The target was the bacterial addiction module toxin RelE, or possibly one domain of it. The site covered two helices and the neighboring N-terminal strand.

Target sequence: MNLKIVVRKQAEADIAAAAIWYDQQNPGLGTEYLRAVDVCIASIARNPAMYATVYRTVKRALLRRFPYGIFYIITNENIVIIACLHGKQNPNRIKSRS

Starting antibody Fv: VH: QVQLQQPGAELVKPGASVKLSCKASGYTFTSYSIHWVKQRPGHGLEWIGEIYPKNGSTNYNEKIQKKATLTADKSSSTAFMQLSSLTSEDSAVYYCARIPTFSKQDVWGAGTTVTVSS VL: DILLTQSPAILSVSPGERVSFSCRASQSGTNFMHWYQQRTNGSPRLLIKYAKFLLSGIPSRFSGSGSGTDFTLSINSVESEDIANYYCQQAEYNYFTFGSGTKLEIK

HC and LC mark the antibody's heavy and light chains, numbered sequentially along each chain, and unprefixed residues belong to the target. All structures and outcomes came from computer prediction, so real binding may differ. Each design was compared with the best so far, called the template.

## Design 1: HC T101Y, LC K52I, LC F96Y

Together, HC T101Y, LC K52I and LC F96Y were expected to make little difference, so the starting antibody remained the template. In CDR-H3, the tyrosine reached V7 and E12, where threonine had only grazed E12. LC I52 met D23 instead of I20, and LC position 96 still had no steady contact. The pose shifted and LC E92 lost its salt bridge to K9, perhaps offsetting the gains.

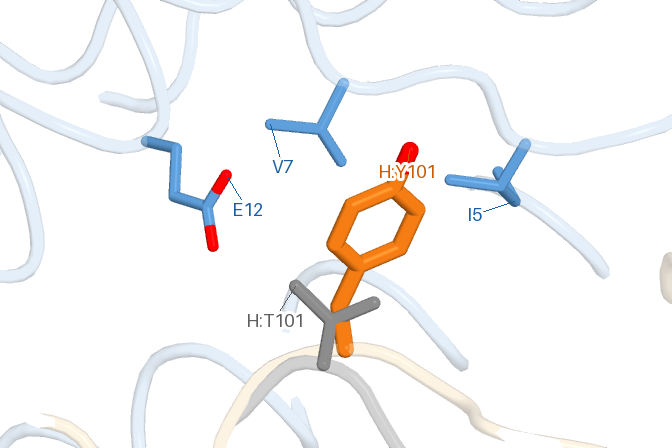
HC T101Y with target I5, V7 and E12; in close-ups the old side chain is gray, the new one orange and the target blue. These views use one predicted model apiece and draw its polar contacts as dashes; only those that persist from model to model count as bonds in the text.

## Design 2: HC S31N, HC F102L, LC K52I

The combination of HC S31N, HC F102L and LC K52I was expected to hurt and was dropped. HC F102 had filled a hydrophobic patch formed by V7, I15, L34, V37 and I41, whereas leucine reached only I15 and D38. Neighboring HC S103 also lost L34 and R35. HC N31 brushed N2 and LC I52 kept I20, making thinner CDR-H3 packing a plausible, though unisolated, cause.

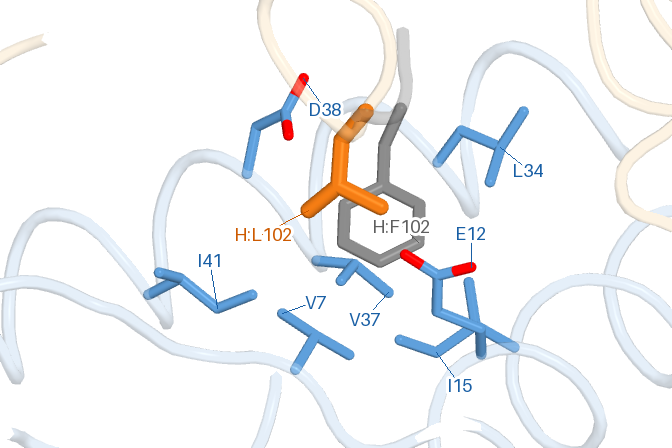
HC F102L with target V7, E12, I15, L34, V37, D38 and I41.

## Design 3: LC F32L

LC F32L was expected to help and entered the template. This CDR-L1 side chain traded A13 and A16 for E12, and HC T101 and HC F102 also settled against E12. The smaller residue may have let CDR-H3 sit closer to that helix.

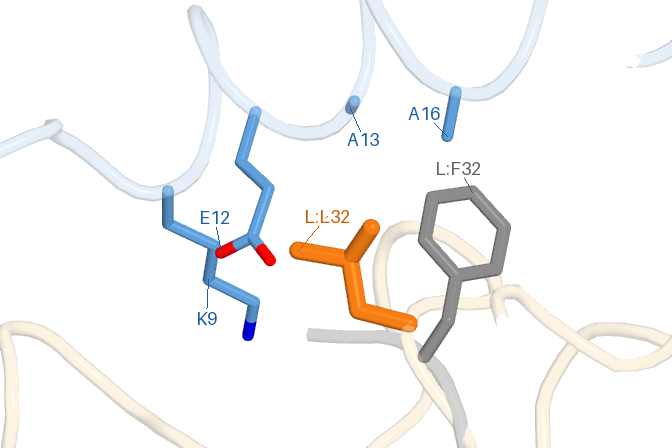
LC F32L with target K9, E12, A13 and A16.

## Design 4: HC K54H, HC T101Y, LC K52I

HC K54H, HC T101Y and LC K52I were expected to help as a group, and all were carried forward. In CDR-H2, histidine hydrogen-bonded to N2, replacing lysine's bond to the M1 backbone. HC Y101 kept E12 while adding packing and a backbone hydrogen bond at V7, a useful pairing for a ring with a polar tip. LC I52 lay against hydrophobic I20, which lysine had only skimmed in this template.

Two of these substitutions had appeared in design 1, but both the template and the third substitution differed, so none could take sole credit.

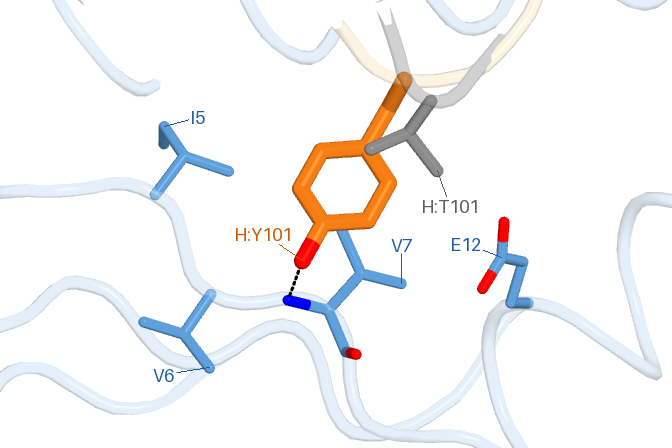
HC T101Y with target I5, V6, V7 and E12.

## Design 5: LC A51V

LC A51V was expected to help and joined the template. Neither residue touched the target steadily, so contacts did not explain the gain. Valine might have supported CDR-L2, which carries LC Y50 and LC F53.

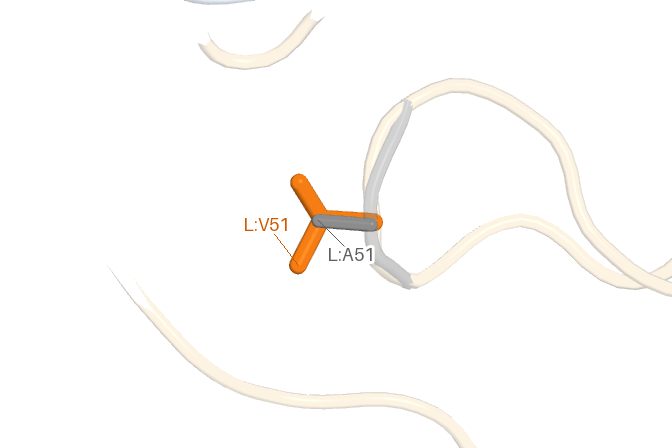
LC A51V, with no target residue close enough to draw.

## Design 6: HC Y52R, HC Q105M, LC T30N

Little change was expected from HC Y52R, HC Q105M and LC T30N, and the template stood. HC Y52 had lain along L3 and K4 and bonded to the N2 backbone, while arginine rested on V6. The salt bridge from HC E50 to K4 disappeared, but new hydrogen bonds from CDR-H2 to E77 and N78 may have compensated. The other two positions made little or no contact.

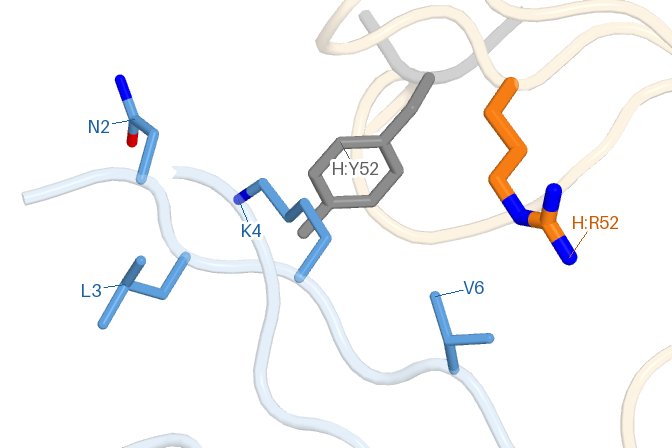
HC Y52R with target N2, L3, K4 and V6.

## Design 7: HC Y52W, LC L32N, LC F53L

HC Y52W, LC L32N and LC F53L were expected to hurt badly and were discarded. The complex could not be placed reliably, leaving no new contacts to interpret. All three original residues had touched the target, with LC F53 spanning A19, I20, D23, G30 and L34, but the loss could not be assigned to any one substitution.

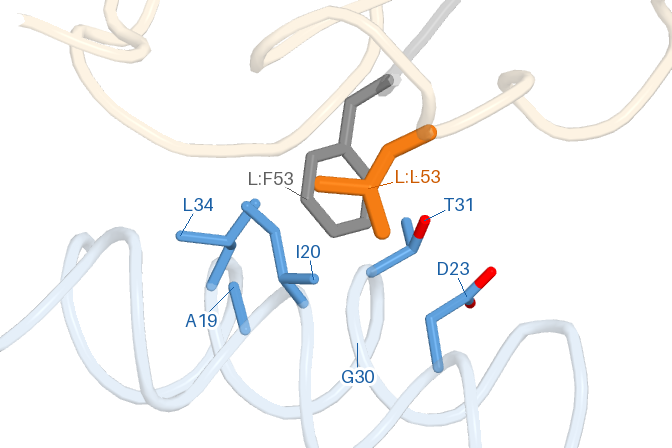
LC F53L with target A19, I20, D23, G30, T31 and L34.

## Design 8: HC F102W

On its own, HC F102W was expected to hurt severely and was not kept. Tryptophan retained phenylalanine's partners and added a hydrogen bond to D38. Elsewhere, however, HC E50 lost K4, and HC Y52 lost N2 and L3. The larger ring may have fitted only by displacing the rest of the antibody.

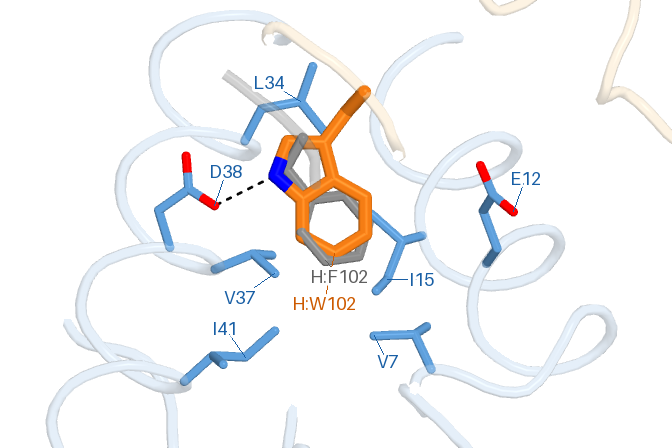
HC F102W with target V7, E12, I15, L34, V37, D38 and I41.

## Design 9: HC Y52R, HC F102L, LC N94D

With HC Y52R, HC F102L and LC N94D, the expected effect was about neutral, leaving the template unchanged. Leucine held I15 and V37 and touched D38, but gave up V7, E12, L34 and I41. Arginine again moved to V6, and LC D94 stayed off the target. New hydrogen bonds from HC T30 to K4 and HC H54 to N78 may have balanced the losses, so leucine was tolerable in this setting.

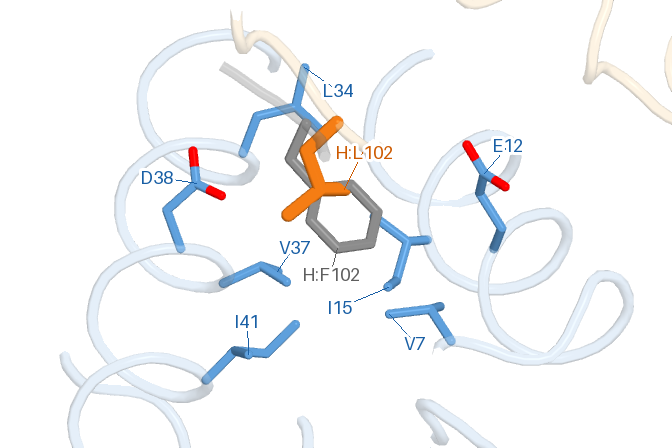
HC F102L with target V7, E12, I15, L34, V37, D38 and I41.

## Design 10: HC S31Q, HC F102I, LC E92D

HC S31Q, HC F102I and LC E92D were expected to hurt, and none was retained. Glutamine lost serine's hydrogen bond to N2. Isoleucine, like leucine, covered only part of the hydrophobic patch. In CDR-L3, aspartate kept the negative charge but lost the salt bridge to K9, probably because it is shorter. Any of these could have contributed.

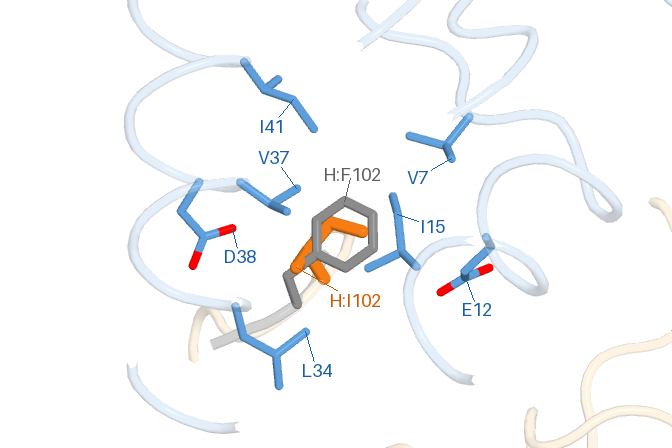
HC F102I with target V7, E12, I15, L34, V37, D38 and I41.

## Design 11: HC S31T, HC Y52L, LC L32I

Combining HC S31T, HC Y52L and LC L32I was expected to hurt, so the template stayed. Threonine touched N2 without serine's hydrogen bond, and leucine kept K4 but lost N2 and L3. The salt bridge to K4 also broke. LC I32 held E12 and added A13, which suggested that the trouble lay nearer the target's N-terminus.

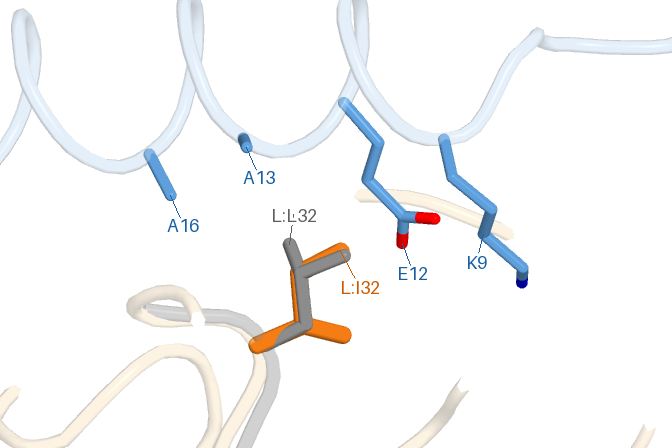
LC L32I with target K9, E12, A13 and A16.

## Design 12: HC S33F

The single substitution HC S33F was expected to hurt and was set aside. In CDR-H1, serine had been at the edge of K4, and phenylalanine pressed against it. HC E50 lost its salt bridge to K4, and HC Y52 lost N2 and L3, suggesting that the ring crowded out better interactions.

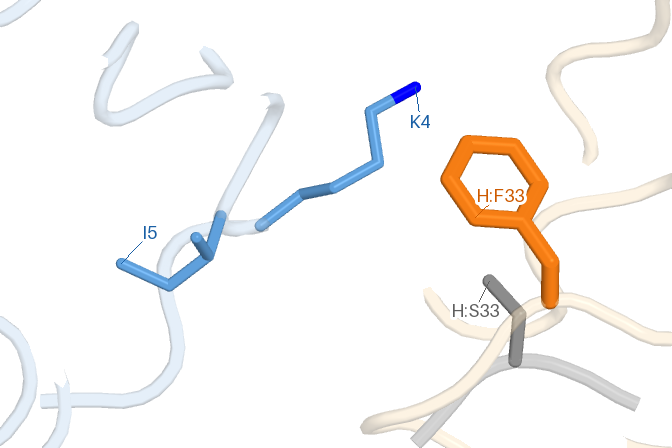
HC S33F with target K4 and I5.

## Design 13: LC F53N

LC F53N was expected to hurt greatly and was rejected. Asparagine kept A19 and L34 and hydrogen-bonded to D23, but lost I20 and G30. The K4 salt bridge went too. A small polar group was apparently a poor replacement for a broad ring across this largely nonpolar surface.

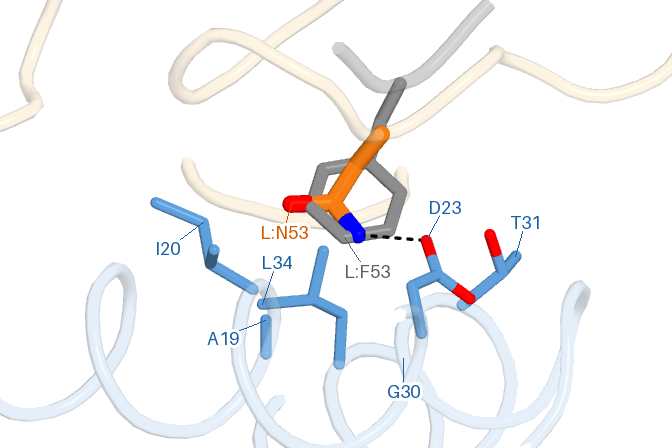
LC F53N with target A19, I20, D23, G30, T31 and L34.

## Design 14: HC S103K

HC S103K was expected to hurt and went no further. Serine had hydrogen-bonded to D38 through both its backbone and its side chain. Despite its complementary charge, lysine formed no salt bridge there and kept only L34. HC F102 also lost E12 and L34, so the longer residue may have unsettled the loop.

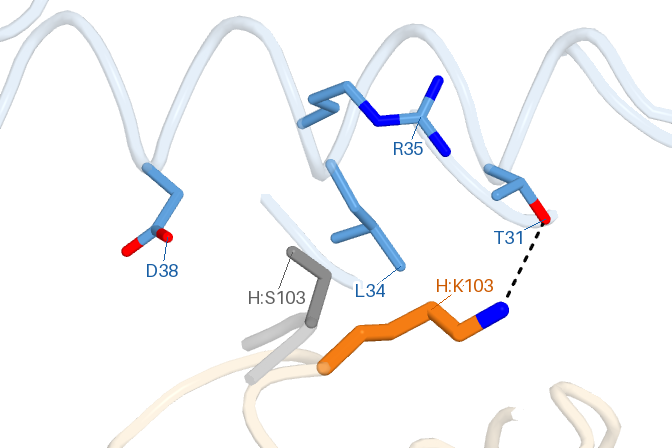
HC S103K with target T31, L34, R35 and D38.

## Design 15: HC Y52G, HC N55S, HC S103I

HC Y52G, HC N55S and HC S103I were expected neither to help nor to hurt appreciably, and the template was kept. Isoleucine held L34 but lost the D38 bonds, while glycine gave up nearly all of tyrosine's contact. HC S55 moved against E77, and HC T28 and HC T30 engaged the target's N-terminus. That rearrangement may have made up for the losses.

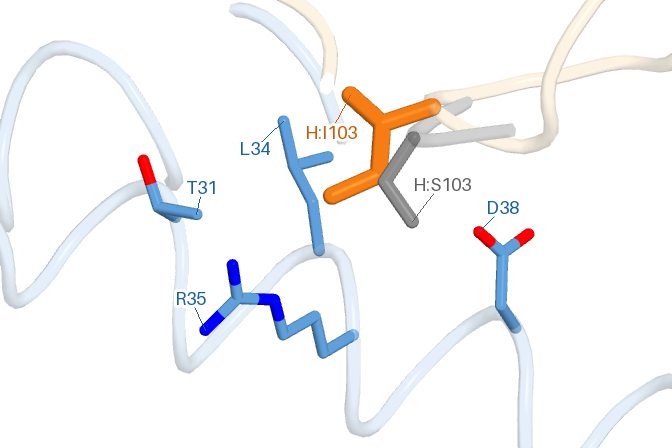
HC S103I with target T31, L34, R35 and D38.

## Design 16: LC Y50S

LC Y50S was expected to hurt sharply and was not adopted. Tyrosine had rested on E12 and A16 and hydrogen-bonded to E12. Serine also has a hydroxyl, but was presumably too short to reach. HC Y101 lost E12 and its bond to V7, hinting that the two tyrosines supported each other.

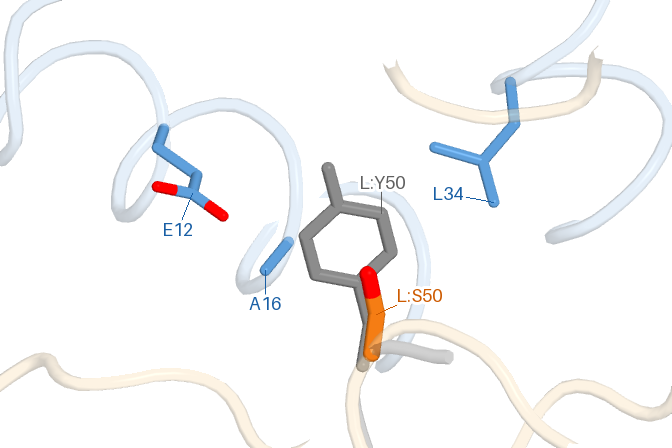
LC Y50S with target E12, A16 and L34.

## What the target wanted

The best was design 5, carrying HC K54H, HC T101Y, LC F32L, LC A51V and LC K52I. It was predicted to be far better than the start, with a confidently modelled interface.

Final sequence: VH: QVQLQQPGAELVKPGASVKLSCKASGYTFTSYSIHWVKQRPGHGLEWIGEIYPHNGSTNYNEKIQKKATLTADKSSSTAFMQLSSLTSEDSAVYYCARIPYFSKQDVWGAGTTVTVSS VL: DILLTQSPAILSVSPGERVSFSCRASQSGTNLMHWYQQRTNGSPRLLIKYVIFLLSGIPSRFSGSGSGTDFTLSINSVESEDIANYYCQQAEYNYFTFGSGTKLEIK

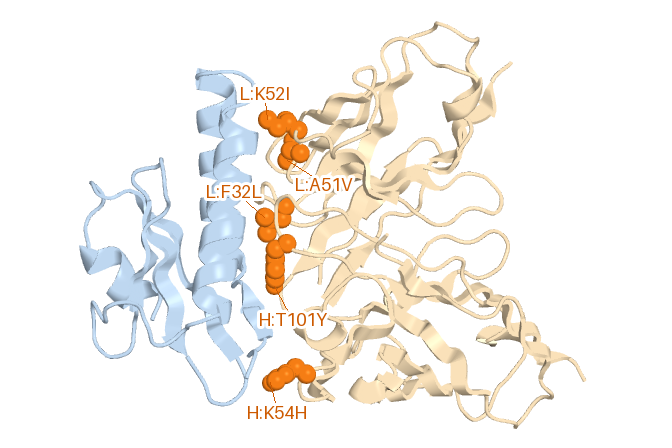
The final complex, with the target pale blue, the binder pale orange and side chains that differ from the start as orange spheres.

The predictions favored an aromatic core: HC F102 in the patch around I15 and V37, LC F53 across I20 and L34, and LC Y50 at E12. Around it, they preferred leucine to phenylalanine at LC 32 and valine to alanine at LC 51. HC H54, HC Y101 and LC I52 were supported only as a group.

The best model also paired small HC S103 with D38, HC S31 with N2, and the glutamates HC E50 and LC E92 with K4 and K9. The region around HC Y52 seemed more adaptable, tolerating some replacements when other contacts formed.

The predictions argued against tryptophan at HC 102, a bulky ring at HC 33, lysine at HC 103, and small polar residues at LC 50 or LC 53. A new local contact was generally a poor trade when it disturbed the fit elsewhere.